# Fitting a nanobody to an integron protein from Aurantiacibacter gangjinensis

The site on this integron protein posed a problem of mixed chemistry. Its strands exposed nonpolar side chains, while aspartates lay among them and in the surrounding loops. Covering nonpolar surface is generally favorable, but stripping water from a charged group is costly, and a binder here had to manage both.

Target sequence: MLVAPGVAAHDPADAQPVMIGLDGPNLDACGGYGEVDPLDPDGDNFLAVRAAPTTRSSIMDRIHTGQGLLFCDVDGDWVGVVYRGEGQDDWDCGTNINLPEPREYHGPCRHGWVHGDYVTLLIG

Starting nanobody: EVQLVESGGGLVQAGGSLRLSCAASGFTISGKKTTWYRQAPGKEREWVAAIRSDGSTYYADSVKGRFTISRDNSKNTVYLQMNSLKPEDTAVYYCNVFVLTSSRRINSYWGQGTQVTVSS

Here is the predicted structure of the unmutated complex.
Amino acid sequence: MLVAPGVAAHDPADAQPVMIGLDGPNLDACGGYGEVDPLDPDGDNFLAVRAAPTTRSSIMDRIHTGQGLLFCDVDGDWVGVVYRGEGQDDWDCGTNINLPEPREYHGPCRHGWVHGDYVTLLIG
Amino acid sequence: EVQLVESGGGLVQAGGSLRLSCAASGFTISGKKTTWYRQAPGKEREWVAAIRSDGSTYYADSVKGRFTISRDNSKNTVYLQMNSLKPEDTAVYYCNVFVLTSSRRINSYWGQGTQVTVSS
């Protein structure tokens, strides 16, 4: 059957996993710790955590000024982060380990992509 | 060698003005988020102002309307113009530049700081 004219392009946003262990097997699986910058209370007043490193991907979470973030991955201007959600302040995200090879993050903590303009690296 | 050097601090009377500079060498400051922080003795480091990769700016409420951050790419320098200074602005001021590299590494560069002292 012939393809009809004007077939629409595929939906633009697929998930991209946050990788851990990128700094090599002798370092922690996520090398940095930081937090969300002060956000404008008269604007959106949140930072979107996205499924992929693009504003075209789904918002997986909304986080706020001062939220602590493990900085694990980078893609362009975006940082792949792992973090504790509400009620998870004591959780071990499983990133204080050495990995023989990089792998996708599948631990118990929240994760996704944030734009680097709205976060600050504090340690690492 | 990568360096950030803050300058322009000093002693100034309340109501006065100072302009701080954060000069970068060893990398290009254009298109990179730069943030000013300050730390007074015995206090935690305080976020003051940022200029983002696209040139947009944001300020802490305590300095909004008095401080202006700007970037001069031709001089590889970020400035903090501080007007209407108050004794509570007394601190060491630090600049920070956030760099995301093609090697998937996250780098953050800090200067050594410049002292600002505001007398009443």

All structures and binding outcomes here were predicted computationally, and none was measured in an experiment. Residues are numbered sequentially along each chain, without an antibody numbering scheme. Every mutation was made in the nanobody, on the best design so far, called the current lead.

1. Tyr58 to Gln in CDR2 was combined with Phe98 to Lys in CDR3. Tyr58 had rested on target Pro38, Leu39 and Asp40, and Phe98 had covered target Phe71, Val79, Gly116, Val119 and Leu121. The design underperformed the start by a wide margin in silico. Gln58 kept only the Asp40 contact, while Lys98 hydrogen-bonded to the backbone of Gly116 and Val119. Lost packing and a charge in a nonpolar patch probably outweighed those bonds.

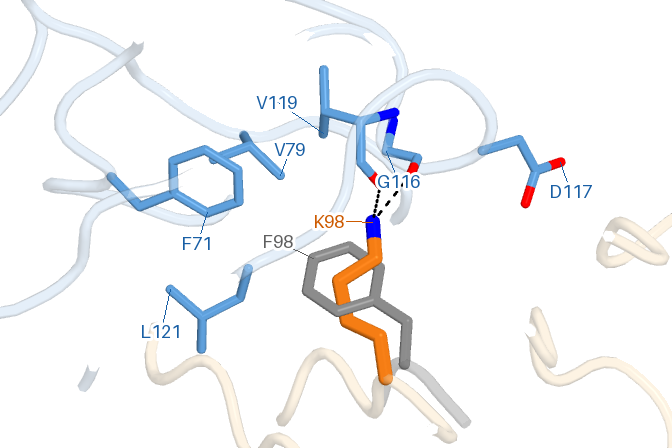
Phe98 to Lys, with the old side chain gray, the new one orange, and target residues including Phe71, Val119 and Leu121 blue. In every panel, a dashed line is a polar contact in that particular model; a bond that most other predictions lack is treated as absent in the text.

2. Asp54 to Glu came with Arg105 to Lys. Asp54 had sat near the like-charged target Asp117, and Arg105 had grazed target Asp23 and Val74. Together the mutations were expected to hurt. Lys105 brushed only Val74, Glu54 preserved the repulsion, and nanobody Phe98 lost contact with target Val119. These small shifts offered no clear explanation.

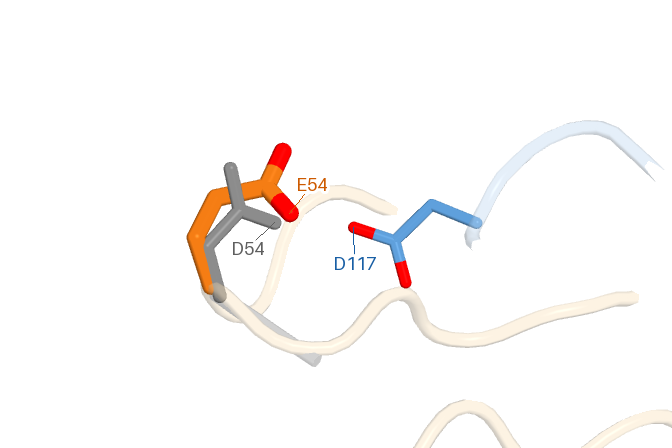
Asp54 to Glu beside target Asp117.

3. Lys33 to Asn altered a CDR1 residue that formed a salt bridge with target Asp37 and hydrogen bonds to Thr120 and the backbone of Asp117 and Val119. A far weaker binder was expected. The nanobody could no longer be placed reliably, probably because a short, neutral amide could not replace lysine's reach and charge.

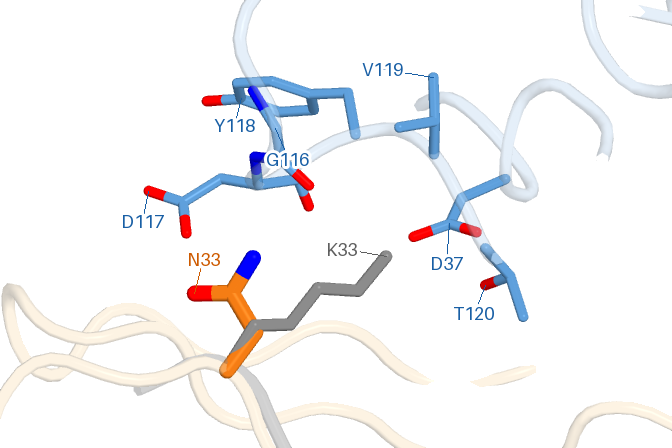
Lys33 to Asn, overlaid on the earlier pose, near target Asp37, Asp117, Val119 and Thr120.

4. Arg52 to Asn was paired with Arg104 to Gly. In CDR2, Arg52 had lain against target Asp117 and Tyr118; in CDR3, Arg104 had touched target Leu22 and formed a salt bridge with Asp73. This design underperformed badly in silico, and its binding geometry was uncertain. Removing two positive charges from an acidic interface was a plausible cause, although their effects could not be separated here.

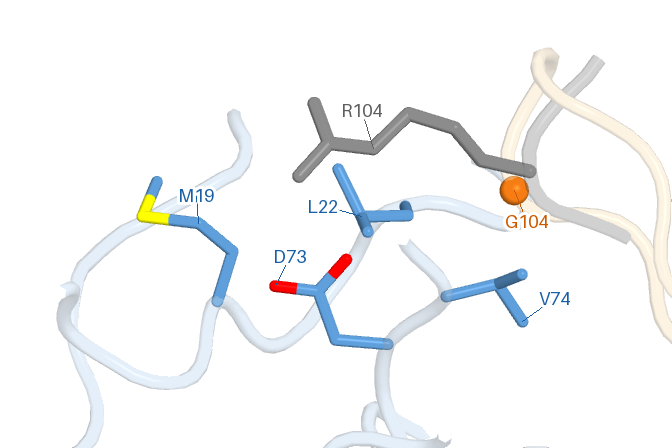
Arg104 to Gly near target Leu22 and Asp73.

5. Tyr58 to Phe accompanied Phe98 to Ala. Tyr58 had hydrogen-bonded to the backbone of target Leu39, and Phe98 had occupied the patch around target Phe71 and Leu121. The design outperformed the start in silico and became the current lead. Phe58 kept the ring contacts without the hydrogen bond, and Ala98 made no consistent contact. Elsewhere, nanobody Leu100 reached target Trp78, nanobody Arg105 paired with target Asp23, and nanobody Ser108 bonded to the backbone of target Leu121. Less bulk may have let CDR3 settle differently, but neither mutation was tested alone.

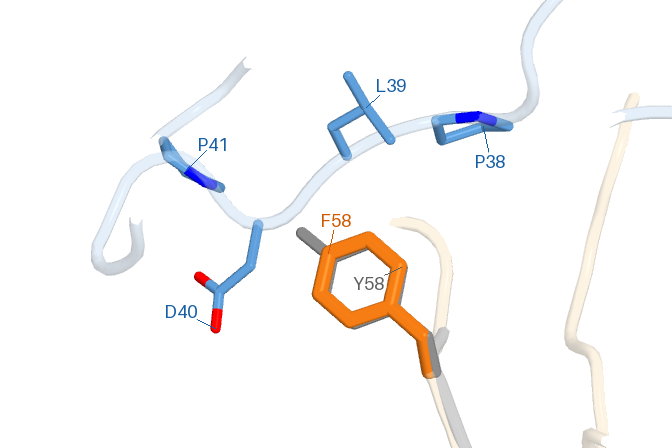
Tyr58 to Phe beside target Pro38, Leu39 and Asp40.

6. Arg52 to Asn and Ser53 to Glu changed neighbors that both met target Asp117, the arginine by packing and the serine by hydrogen bonds. The pair was expected to hurt greatly. No dependable complex emerged, perhaps because a positive charge had been removed and a negative one added beside an aspartate.

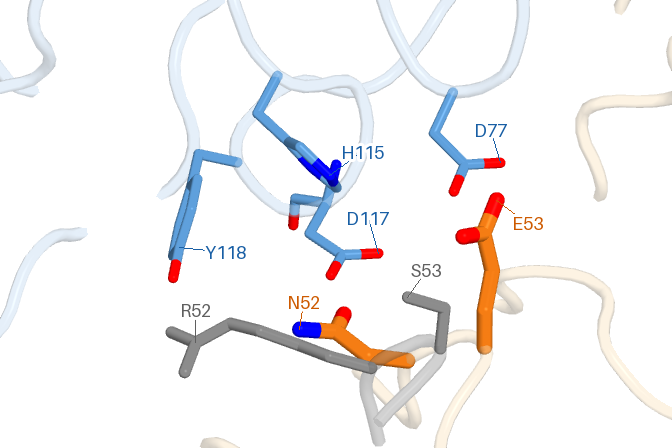
Ser53 to Glu and Arg52 to Asn near target Asp77, Asp117 and Tyr118.

7. Lys33 to Tyr was made with Ser53 to Gly. Lys33 had paired with target Asp37, and both old residues had hydrogen-bonded to target Asp117. In silico the design severely underperformed the current lead, with no trustworthy placement on the target. As in design 3, losing the lysine may have been enough.

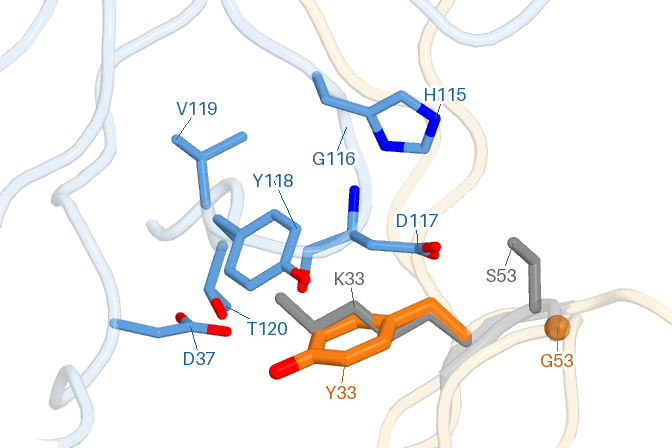
Lys33 to Tyr and Ser53 to Gly, overlaid on the earlier pose, near target Asp37 and Asp117.

8. Arg104 to Leu replaced the side chain that touched target Leu22 and paired with Asp73. The result was expected to be a weaker binder. Leu104 retained the Leu22 contact but not the salt bridge, and nanobody Leu100 and Ser108 also lost contacts. The charge pair therefore seemed to help hold CDR3 in place.

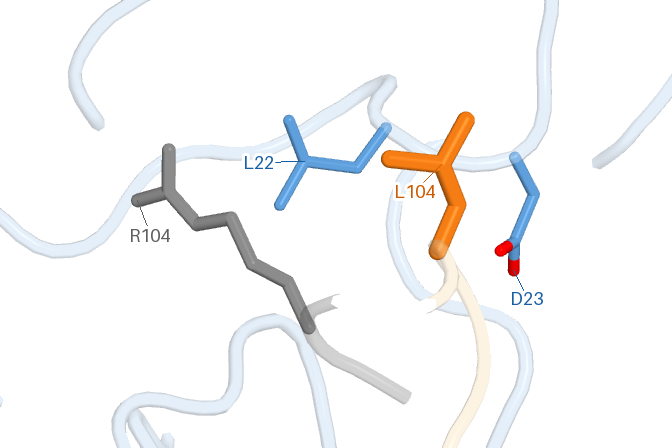
Arg104 to Leu near target Leu22 and Asp23, with the old binder overlaid on the new pose.

9. Arg52 to Lys was joined by Arg104 to Tyr. The first arginine had met target Asp117 and Tyr118, the second target Leu22 and Asp73. These mutations were expected to hurt substantially, and the complex was poorly defined. Tyrosine could not form the salt bridge, and lysine, though positive, may have been a poor substitute for arginine's flat guanidinium group.

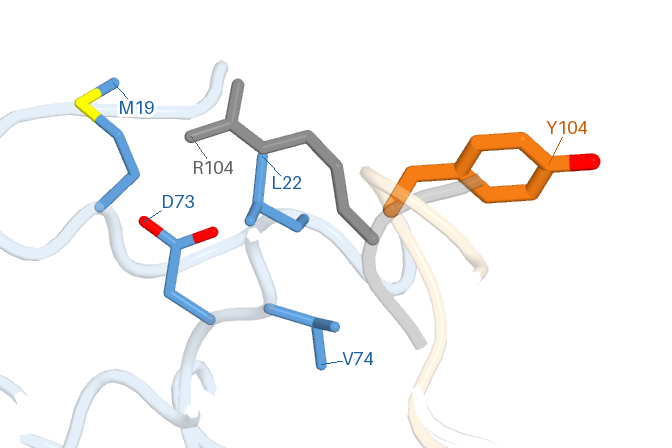
Arg104 to Tyr near target Leu22, Asp73 and Val74.

10. Arg52 to Ala shortened the side chain lying against target Asp117 and Tyr118. On its own, this mutation gave a design that underperformed heavily in silico. No reliable orientation was found, suggesting that Arg52 mattered even though it had shown no salt bridge.

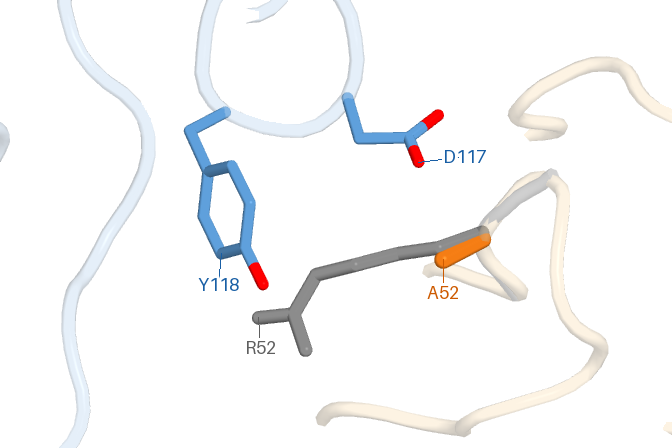
Arg52 to Ala, overlaid on the earlier pose, beside target Asp117 and Tyr118.

11. Arg104 to His exchanged the salt-bridge partner of target Asp73 for an imidazole. A weaker binder than the current lead was expected. His104 still touched target Leu22 and hydrogen-bonded to Asp73 and the Val74 backbone. Histidine is mostly uncharged at neutral pH, so these bonds probably fell short of a full charge pair.

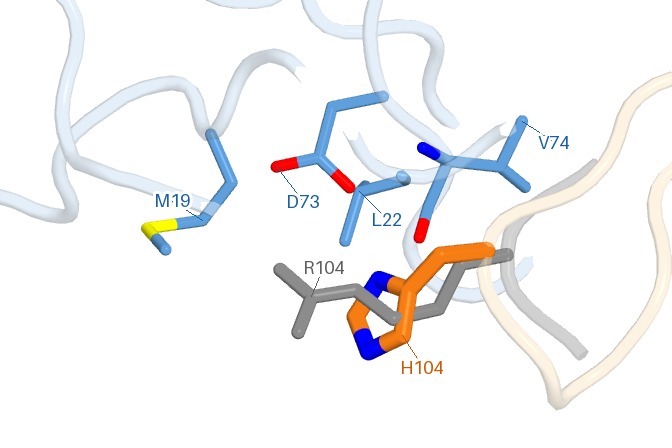
Arg104 to His near target Leu22, Asp73 and Val74.

12. Arg52 to Asn was now made alone, at the contact with target Asp117 and Tyr118. It was expected to hurt severely, and it left the binding mode unresolved. A short polar group apparently could not stand in for arginine either, and this mutation could have sufficed to explain designs 4 and 6.

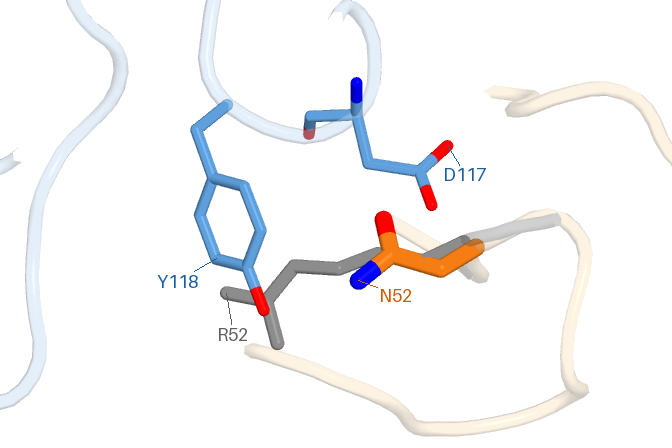
Arg52 to Asn, overlaid on the earlier pose, beside target Asp117 and Tyr118.

13. Ala98 to Leu was combined with Ser108 to Ala. Ala98 had lacked a stable partner, while Ser108 had touched target Leu121 and bonded to its backbone. The design outperformed the current lead in silico and replaced it. Leu98 met target Gly116 and Leu121, and Ala108 stayed against Leu121. Nanobody Asn96 and Trp110 gained hydrogen bonds to the backbone of target Leu121 and Leu122, respectively. The two nonpolar replacements may together have seated the nanobody better along this strand.

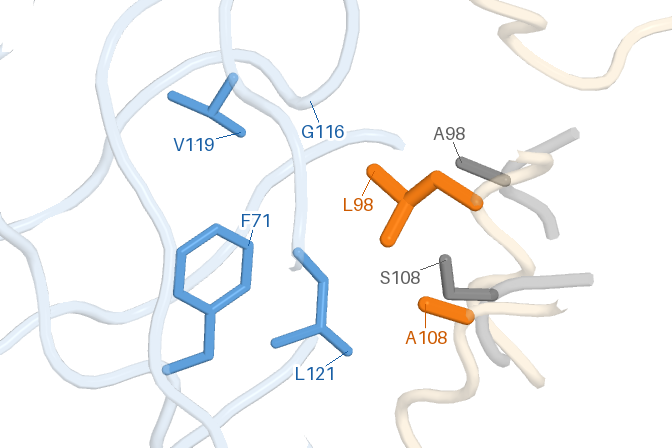
Ala98 to Leu and Ser108 to Ala near target Phe71, Gly116 and Leu121.

14. Phe58 to Tyr came with Leu98 to Asn. Phe58 had covered target Pro38 through Asp40, and Leu98 had contacted target Gly116 and Leu121. In silico, this design underperformed. Tyr58 kept the same contacts, and Asn98 touched Leu121 and bonded to the backbone of target Val119, but the hydrogen bonds from nanobody Asn96 and Trp110 disappeared. The amide in a nonpolar patch was the likelier cause.

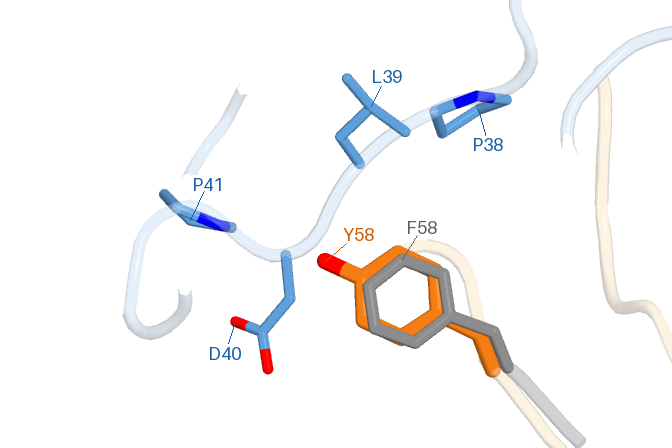
Phe58 to Tyr beside target Pro38, Leu39 and Asp40.

15. Arg104 to Lys and Arg105 to Asn altered the salt-bridge partners of target Asp73 and Asp23, respectively. Predicted binding was essentially unchanged, and the current lead was retained. Lys104 kept the Asp73 bridge and touched target Leu22 and Val74, whereas Asn105 only skimmed Val74. Position 104 thus appeared to accept either cation, and the Asp23 bridge seemed dispensable.

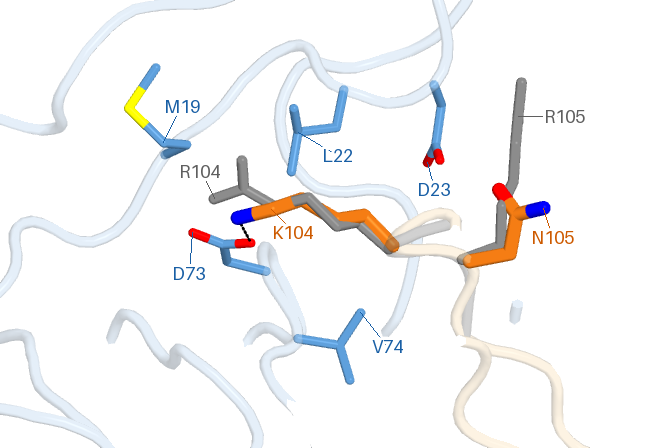
Arg104 to Lys and Arg105 to Asn near target Leu22, Asp23 and Asp73.

16. Ser53 to Ile accompanied Phe58 to Asn. Ser53 had hydrogen-bonded to target Asp117, and Phe58 had lain across target Pro38 through Asp40. The design roughly matched the current lead in silico and was not carried forward. Ile53 kept its backbone bond and leaned on target Asp77 and Asp117, while Asn58 traded ring packing for a bond to the Pro38 backbone. Gains and losses may have canceled.

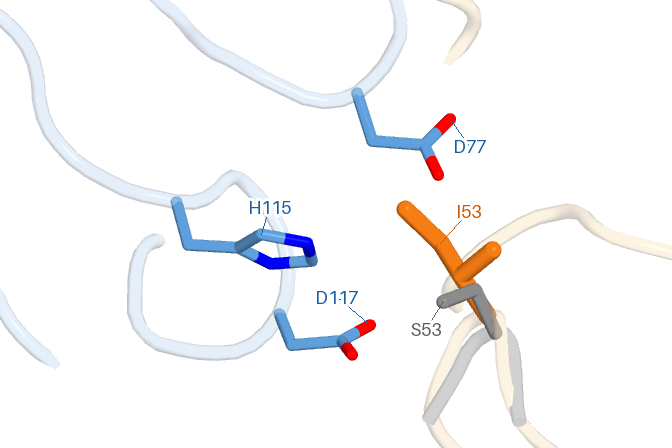
Ser53 to Ile near target Asp77, His115 and Asp117.

17. Leu100 to Phe was paired with Arg104 to Met. Leu100 had sat against target Val74, Asp77 and Val79, and Arg104 had engaged target Leu22 and Asp73. The combination was expected to hurt. Phe100 kept the same partners, but Met104 made only glancing contact with target Val74 and Asp75, again pointing to the lost salt bridge.

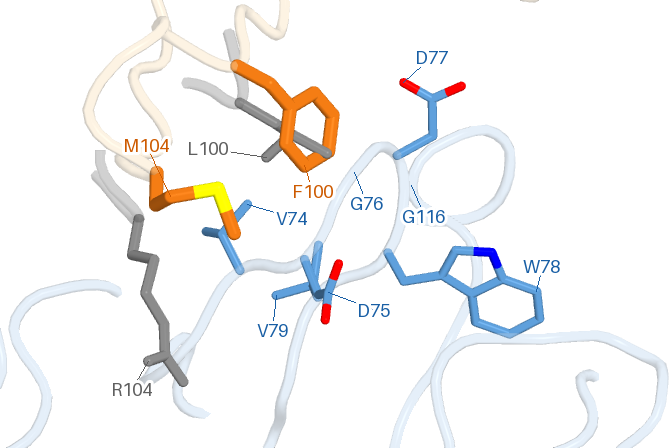
Leu100 to Phe and Arg104 to Met near target Val74, Asp77 and Val79.

18. Ile106 to Ala trimmed a CDR3 side chain that contacted target Phe71, Val74 and Leu121. This design was expected to be a stronger binder and became the current lead. Ala106 only brushed those residues and target Gly124, so the contacts did not explain the gain. Relief of crowding was one possibility.

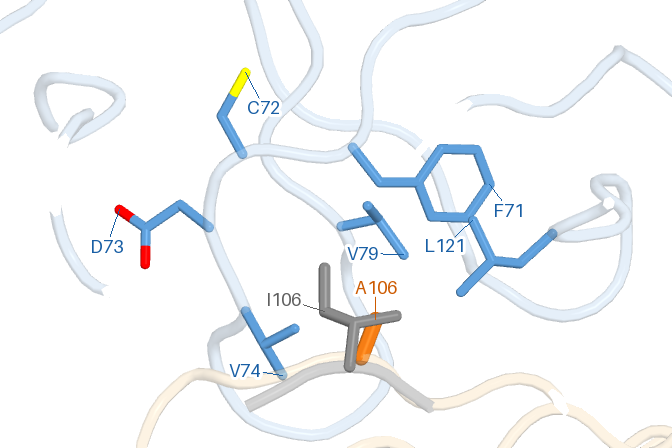
Ile106 to Ala near target Phe71, Val74 and Leu121.

Design 18 was the best overall and far outperformed the start in silico. It carried Tyr58 to Phe, Phe98 to Leu (by way of Ala), Ile106 to Ala and Ser108 to Ala.

Final nanobody: EVQLVESGGGLVQAGGSLRLSCAASGFTISGKKTTWYRQAPGKEREWVAAIRSDGSTFYADSVKGRFTISRDNSKNTVYLQMNSLKPEDTAVYYCNVLVLTSSRRANAYWGQGTQVTVSS

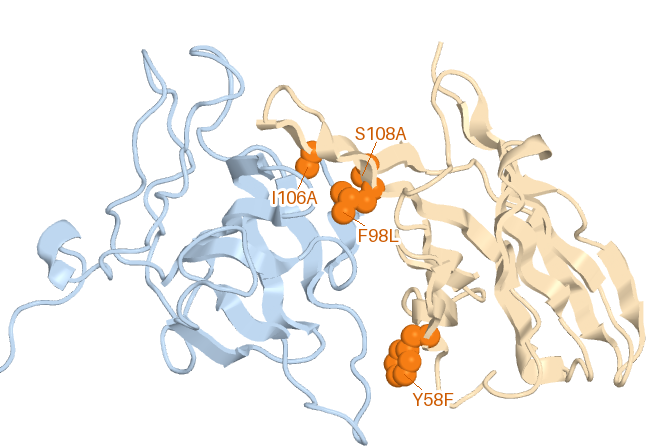
The final complex, with the target pale blue, the nanobody pale orange, and side chains that differ from the start as orange spheres.

Against this target, the predictions favored long, positive side chains at three nanobody positions: Lys33 facing target Asp37, Arg52 against target Asp117 and Tyr118, and Arg or Lys at 104 facing target Asp73. Every design that replaced Lys33 or Arg52 was expected to bind far more weakly, and neutral residues at 104 were consistently disfavored. Nanobody positions 53, 58 and 105 appeared more tolerant, although they were only changed alongside other mutations.

Over the target's nonpolar patch of Phe71, Val74, Val79 and Leu121, the predictions favored nonpolar side chains of modest size: Leu at nanobody positions 98 and 100, and Ala at 106 and 108, with Asn96 and Trp110 hydrogen-bonding to the target backbone. They argued against charged or polar residues at 98, against giving up any of the three positive anchors, and against assuming that a larger side chain with more contacts must be better.